Researcher: What is the target, and where does the binder sit?

Modeller: It is a bacterial SCP2 domain-containing protein. The binder, a nanobody, lies across several strands and the neighbouring loops and helices. Every structure and binding outcome here is predicted, not measured.

Researcher: The target sequence is: MADTNTYFSTNLPQRFASDASFQSAVQNVYQFEIEGAGTWHIVPGEGVQEGAHSDPECVVSADKETFDAILDDSSLVMMKFMEGKIAASNMGLAMGLTNFLD

The starting nanobody is: EVQLVESGGGLVQAGGSLRLSCAASGFSVSRADTYWYRQAPGKEREWVAAIDVNGLILYADSVKGRFTISRDNSKNTVYLQMNSLKPEDTAVYYCNVNYISSRGRLANYWGQGTQVTVSS

Numbering runs sequentially along each chain, without an antibody scheme. In the binder's CDR2, Asp52 touches target Met91 and hydrogen-bonds to the Gly92 backbone. What does Asp52→Thr do?

Modeller: Predicted affinity decreases sharply, and no reliable pose emerges. Threonine may be unable to reproduce that bond.

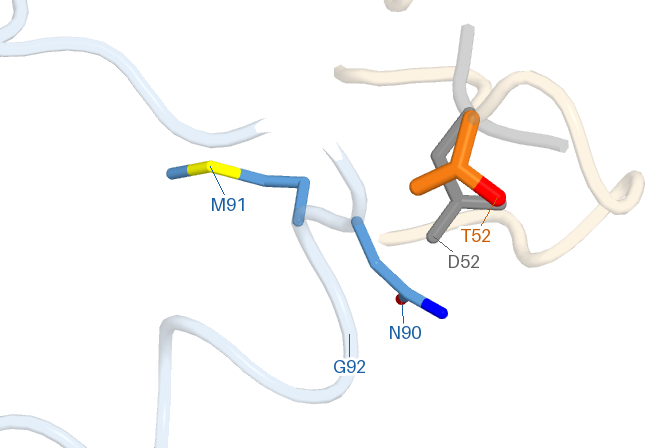
Asp52→Thr near Met91 and Gly92, with the old side chain gray, the new orange and target residues blue. The close-ups each come from a single predicted structure, whose polar contacts are dashed; the text follows the consensus of the predictions, so the two can differ.

Researcher: In CDR3, Tyr99 grazes target Ser89, while Arg105 forms a salt bridge with target Glu33 and a hydrogen bond with Thr39. What about Tyr99→Leu with Arg105→Tyr?

Modeller: The pair is expected to hurt badly, leaving the binder's placement uncertain. Losing the charge pairing could contribute, but neither replacement is isolated.

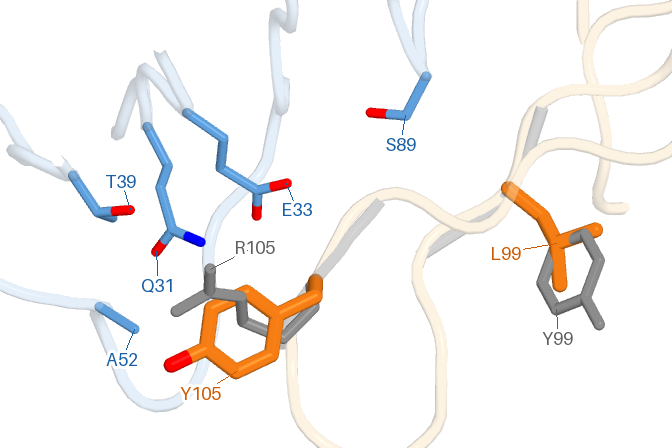
Tyr99→Leu and Arg105→Tyr with target Glu33, Thr39 and Ser89.

Researcher: Binder Asn98 rests against target Ala88. And Asn98→Ile?

Modeller: The modelled interaction gets weaker. Isoleucine meets target Ala87 and Ser89 instead. Elsewhere, packing is gained at target Met91 and Ala52 but lost at Asn90, Glu57 and Glu33, suggesting an unfavourable shift in fit.

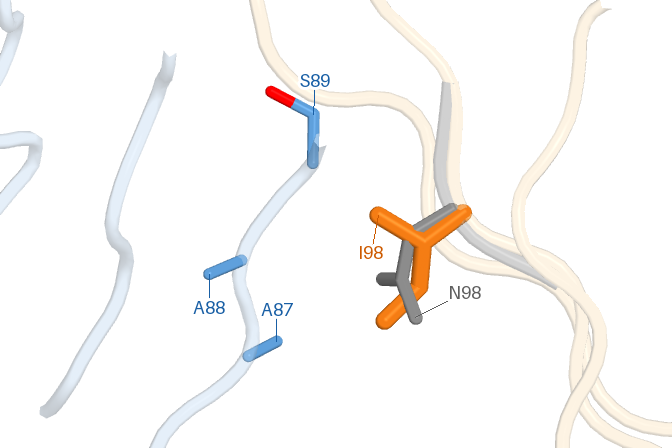
Asn98→Ile beside target Ala87, Ala88 and Ser89.

Researcher: What of Tyr99→His, where the ring only brushes target Ser89?

Modeller: Predicted affinity decreases. Histidine brushes Ser89 just as lightly, so the contacts don't explain it.

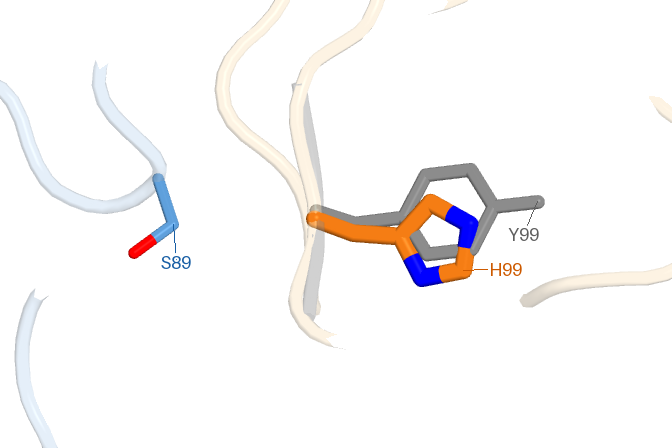
Tyr99→His beside target Ser89.

Researcher: In CDR1, Asp33 hydrogen-bonds to the target backbone at Asn90 and Met91, and Tyr35 skims Phe81. CDR3's Leu106 covers target Val59, Ser61 and Ala87 through Ser89, with a backbone bond to Glu33. How do Asp33→Pro, Tyr35→Phe and Leu106→Val fare?

Modeller: The modelled interaction gets much weaker, with no dependable pose. Proline cannot make aspartate's bonds and valine fills less space, so both are suspects.

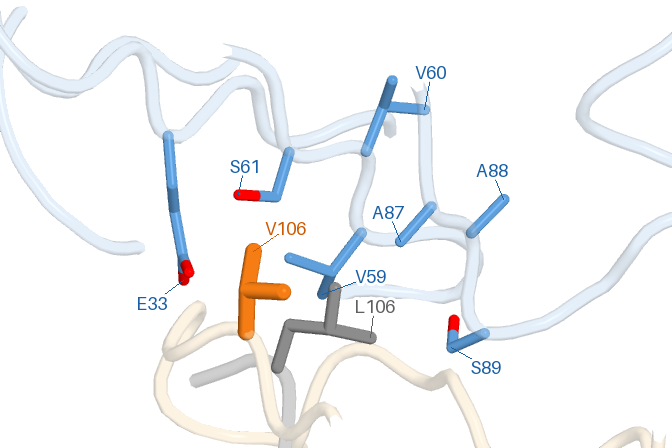
Leu106→Val overlaid on the earlier pose, near target Val59 and Ser61.

Researcher: Binder Val53 lightly touches target Ser89 and Asn90, and binder Asn108 just reaches Ala87. What about Val53→Ile with Asn108→Lys?

Modeller: Predicted affinity increases, and this becomes the working design. Ile53 packs against target Asn90, while Lys108 lies on target Ala87 and hydrogen-bonds to Ser61. Binder Asn98 also gains a bond to the target's Ala88 backbone. Longer side chains may close gaps, though the credit can't be divided.

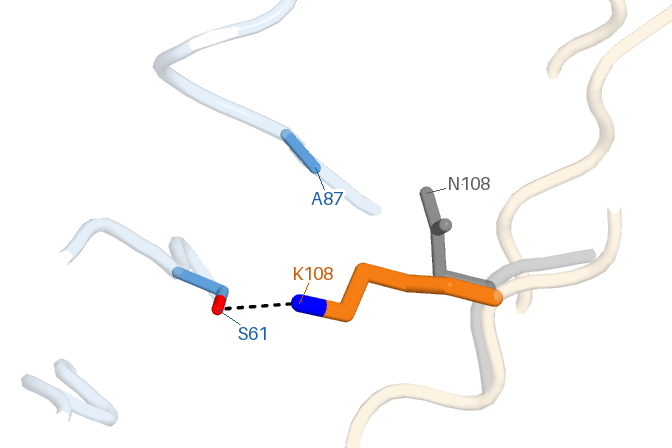
Asn108→Lys with target Ser61 and Ala87.

Researcher: Binder Tyr35 now sits against target Phe81. What does Tyr35→Leu do?

Modeller: It is expected to help, and it joins the working design. Leucine keeps that contact, and binder Trp47 now reaches Phe81 too. Binder Leu106 gains packing on target Ala88 as Asn98 loses its hold there. The smaller side chain may let the framework settle closer.

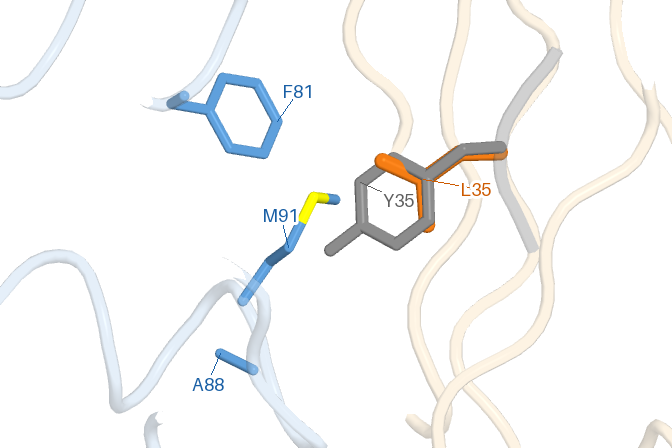
Tyr35→Leu among target Phe81, Ala88 and Met91.

Researcher: And Tyr99→Phe, at that glancing contact with target Ser89?

Modeller: Predicted affinity is about level, so tyrosine stays. The contact remains faint, and the hydroxyl seems dispensable.

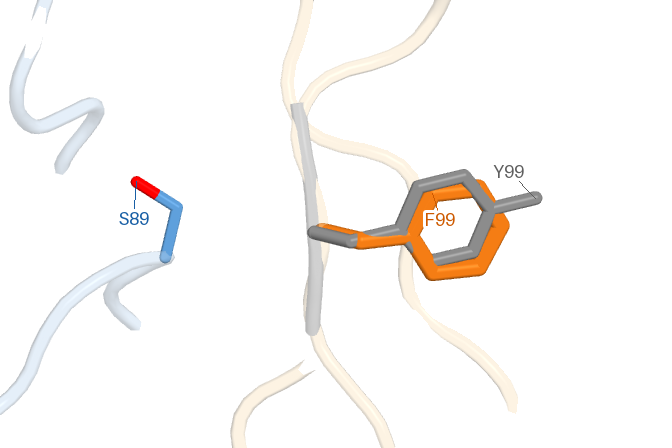
Tyr99→Phe beside target Ser89.

Researcher: Binder Val29 has no lasting target contact, and Gly104 bonds through its backbone to target Gln31. What about Val29→Ile with Gly104→Thr?

Modeller: The modelled interaction hardly changes, and neither is kept. Ile29 stays out of contact. Thr104 retains the bond, adds one to the target's His53 backbone and touches Ser54 and Pro56. Binder Lys108 loses packing on target Ser61, perhaps offsetting those gains.

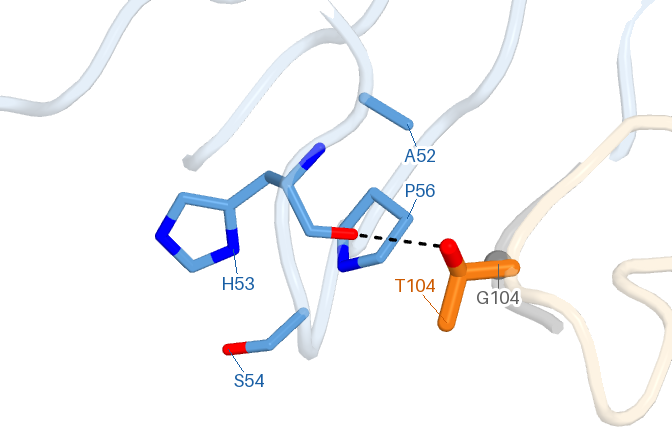
Gly104→Thr with target His53, Ser54 and Pro56.

Researcher: Binder Leu58 leans on target Met91, and Leu106 occupies the patch around target Val59. How about Leu58→Lys with Leu106→Phe?

Modeller: Predicted affinity decreases steeply, and the mutant cannot be placed reliably. A charge beside methionine or a ring in a tight space could be responsible.

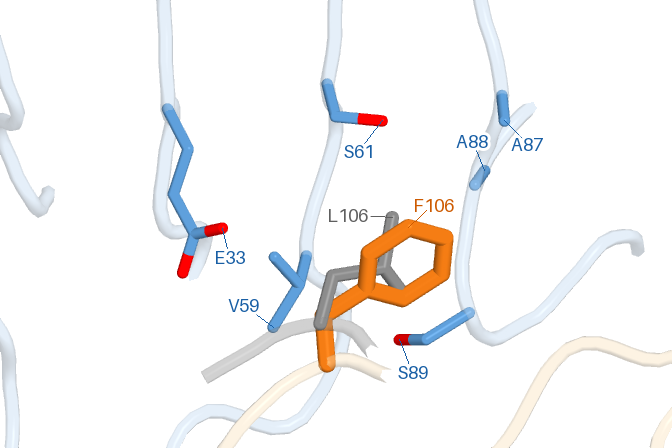
Leu106→Phe near target Val59, Ser61 and Ala88.

Researcher: Binder Leu56 skims target Met91, Gly92 and Met95. What follows from Leu56→Val?

Modeller: It is expected to hurt greatly. Valine makes no stable contact, CDR3 loses packing on target Glu57 and Glu33, and binder Glu44 approaches the like-charged target Glu83. Leucine's reach may help orient the whole binder.

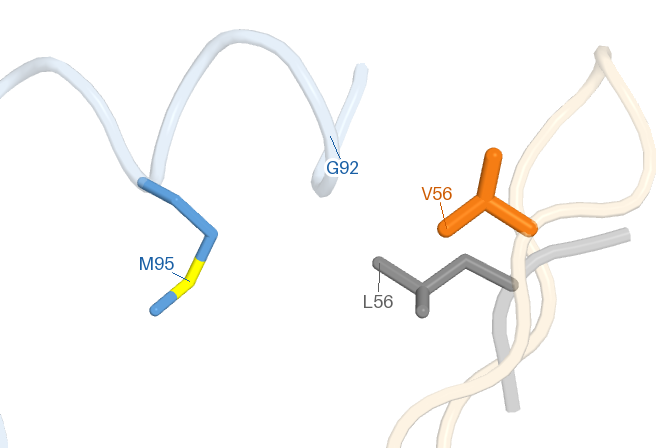
Leu56→Val near target Gly92 and Met95.

Researcher: What about Leu106→Trp alone, on the target's Val59 patch?

Modeller: The modelled interaction gets far weaker, without a convincing pose. Tryptophan is probably too bulky.

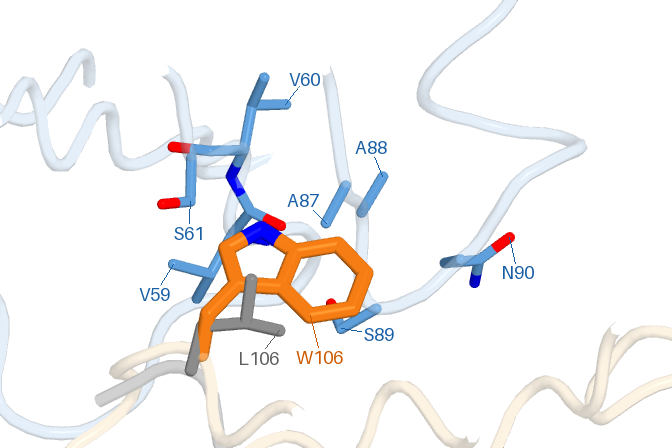
Leu106→Trp overlaid on the earlier pose, near target Val59 and Ala88.

Researcher: Binder Leu35 contacts target Phe81, Asn98 grazes target Ala87 through Ser89, and Arg103 has no regular partner. What do Leu35→Tyr, Asn98→Gln and Arg103→Ser do?

Modeller: Predicted affinity decreases. Gln98 touches target Ala87 and bonds to the Ala88 backbone, while Ser103 stays free. However, Tyr35 leaves Phe81, binder Tyr37 and Trp47 lose their bonds to the target's Phe81 and Met82 backbone, and Trp47 comes off Phe81. That fits leucine helping to seat the framework, although three things change at once.

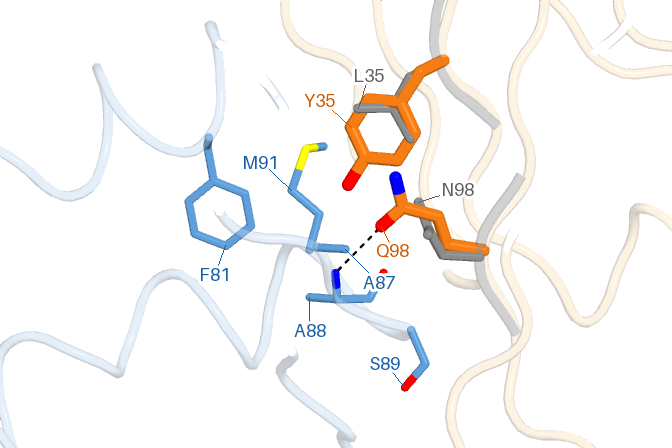
Leu35→Tyr and Asn98→Gln with target Phe81, Ala87 and Ala88.

Researcher: With binder Arg103 free, Gly104 bonded to target Gln31 and Leu106 on the Val59 patch, what about Arg103→Thr, Gly104→Thr and Leu106→Ile?

Modeller: The modelled interaction gets stronger, and all three enter the working design. Thr103 has no steady partner, Thr104 adds the bond to target His53 and contacts with Ser54 and Pro56, and Ile106 keeps leucine's partners. Those additions may help, but they brought no net gain alongside Val29→Ile, so the cause stays open.

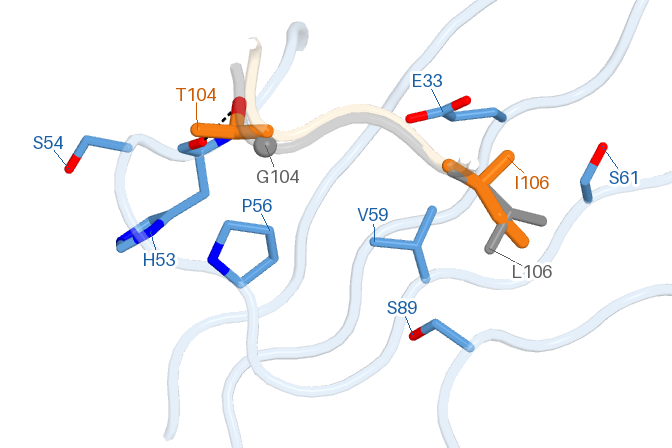
Gly104→Thr and Leu106→Ile with target His53, Pro56 and Val59.

Researcher: Binder Asp52 bonds to target Gly92, Ile100 rests on target Pro56, Val59 and Ser89, and Ile106 fills the adjoining patch. How do Asp52→Arg, Ile100→Thr and Ile106→Arg fare?

Modeller: Together they are expected to hurt severely, and no trustworthy pose results. Adding two long, charged side chains while reducing nonpolar surface probably spoils the fit.

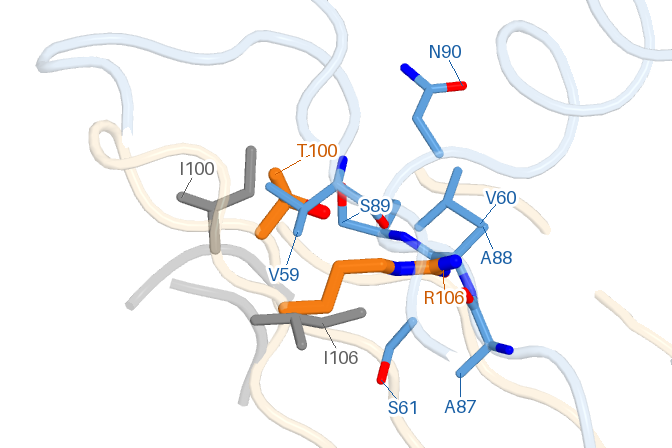
Ile100→Thr and Ile106→Arg overlaid on the earlier pose, near target Val59 and Ser89.

Researcher: Binder Ile106 spans target Val59, Ser61 and Ala87 through Ser89. And Ile106→Val?

Modeller: Predicted affinity decreases. Valine keeps the backbone bond to target Glu33 but packs only against Val59. Although binder Arg105 gains contact with target Thr39, valine seems too short to cover the patch.

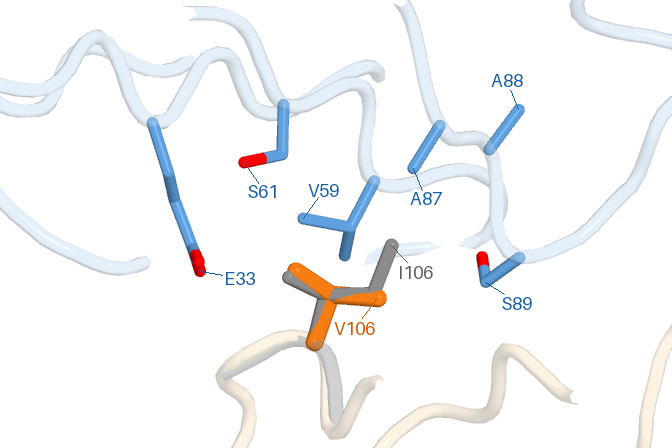
Ile106→Val with target Glu33, Val59 and Ser61.

Researcher: What about Asp33→Pro with Ile106→Phe, changing the residues that bond to target Asn90 and Met91 and cover the Val59 patch?

Modeller: The modelled interaction gets much weaker, and the pose is uncertain. Lost hydrogen bonds, crowding by the ring, or both could explain it.

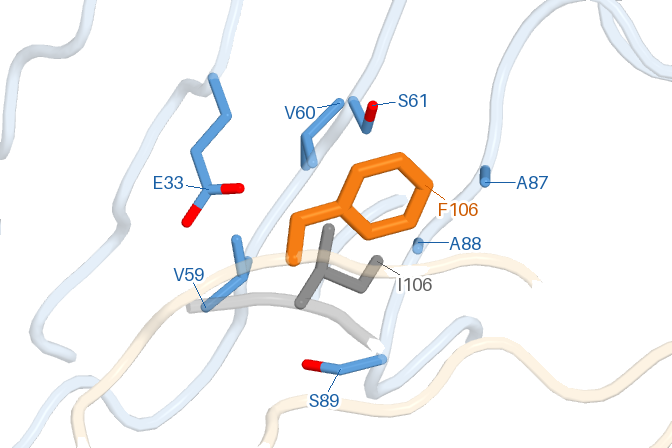
Ile106→Phe overlaid on the earlier pose, near target Val59 and Ser61.

Researcher: Binder Asn98 and Tyr99 both graze target Ser89, while Arg105 touches target Glu33 and bonds to Thr39. What do Asn98→Glu, Tyr99→Arg and Arg105→His give?

Modeller: A large decrease in predicted affinity, with no reliable placement. Histidine lacks arginine's reach, and the new charges may be poorly accommodated, but these effects can't be separated.

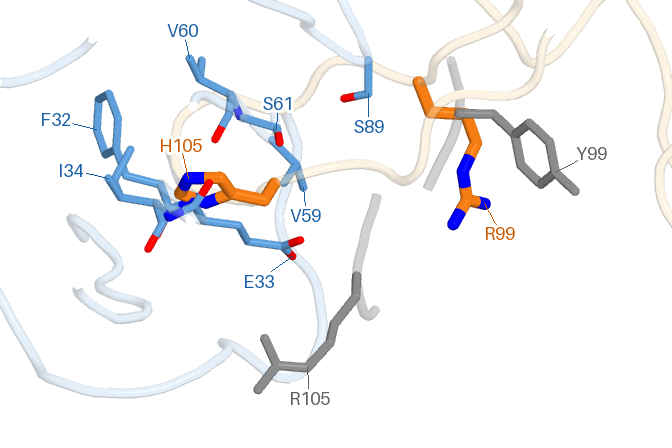
Tyr99→Arg and Arg105→His overlaid on the earlier pose, near target Glu33 and Ser89.

Researcher: And Ile106→Asn, on the target's Val59 patch?

Modeller: It is expected to hurt a great deal, leaving no credible pose. Asparagine is not bulky, so its polarity is the likelier problem.

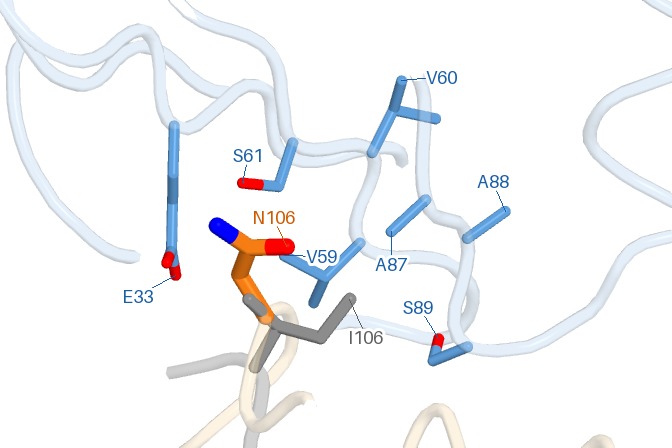
Ile106→Asn overlaid on the earlier pose, near target Val59 and Ala87.

Researcher: Which design is best overall?

Modeller: The one carrying Tyr35→Leu, Val53→Ile, Arg103→Thr, Gly104→Thr, Leu106→Ile and Asn108→Lys. Its predicted affinity is far above the starting design's, and its interface is modelled with confidence.

Its sequence is: EVQLVESGGGLVQAGGSLRLSCAASGFSVSRADTLWYRQAPGKEREWVAAIDINGLILYADSVKGRFTISRDNSKNTVYLQMNSLKPEDTAVYYCNVNYISSTTRIAKYWGQGTQVTVSS

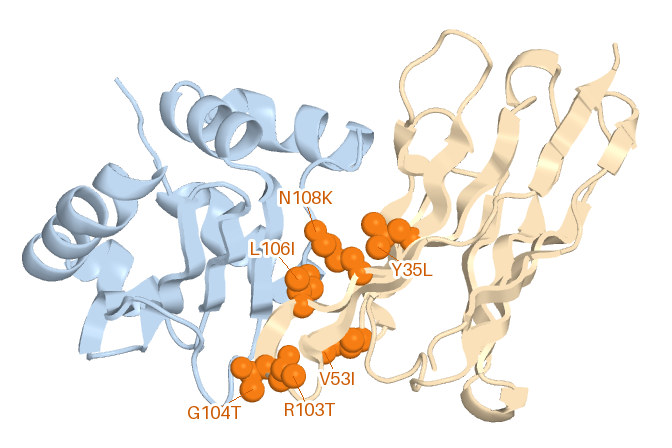
The final complex, with the target pale blue, the binder pale orange and changed side chains as orange spheres.

Researcher: What does this target want from a binder?

Modeller: The predictions favour a medium-sized aliphatic side chain, isoleucine or leucine, at binder position 106, covering target Val59, Ser61 and Ala87 through Ser89. Around it, the best design has nonpolar Ile100 on target Pro56, Thr104 bonded to target His53, Arg105 against target Glu33 and Thr39, and Lys108 reaching target Ser61.

Around target Asn90 and Met91, they favour binder Asp33 and Asp52 bonding to the target backbone, with Ile53, Leu56 and Leu58 supplying nonpolar packing. Near target Phe81 and Met82, they prefer leucine to tyrosine at binder position 35, alongside the framework's Tyr37 and Trp47.

They argue against shorter, bulkier or polar residues at binder position 106, and against Thr52, Val56, Ile98 and His99. Replacing Asp33 or Arg105 also looks risky, though that evidence comes only from combined mutants.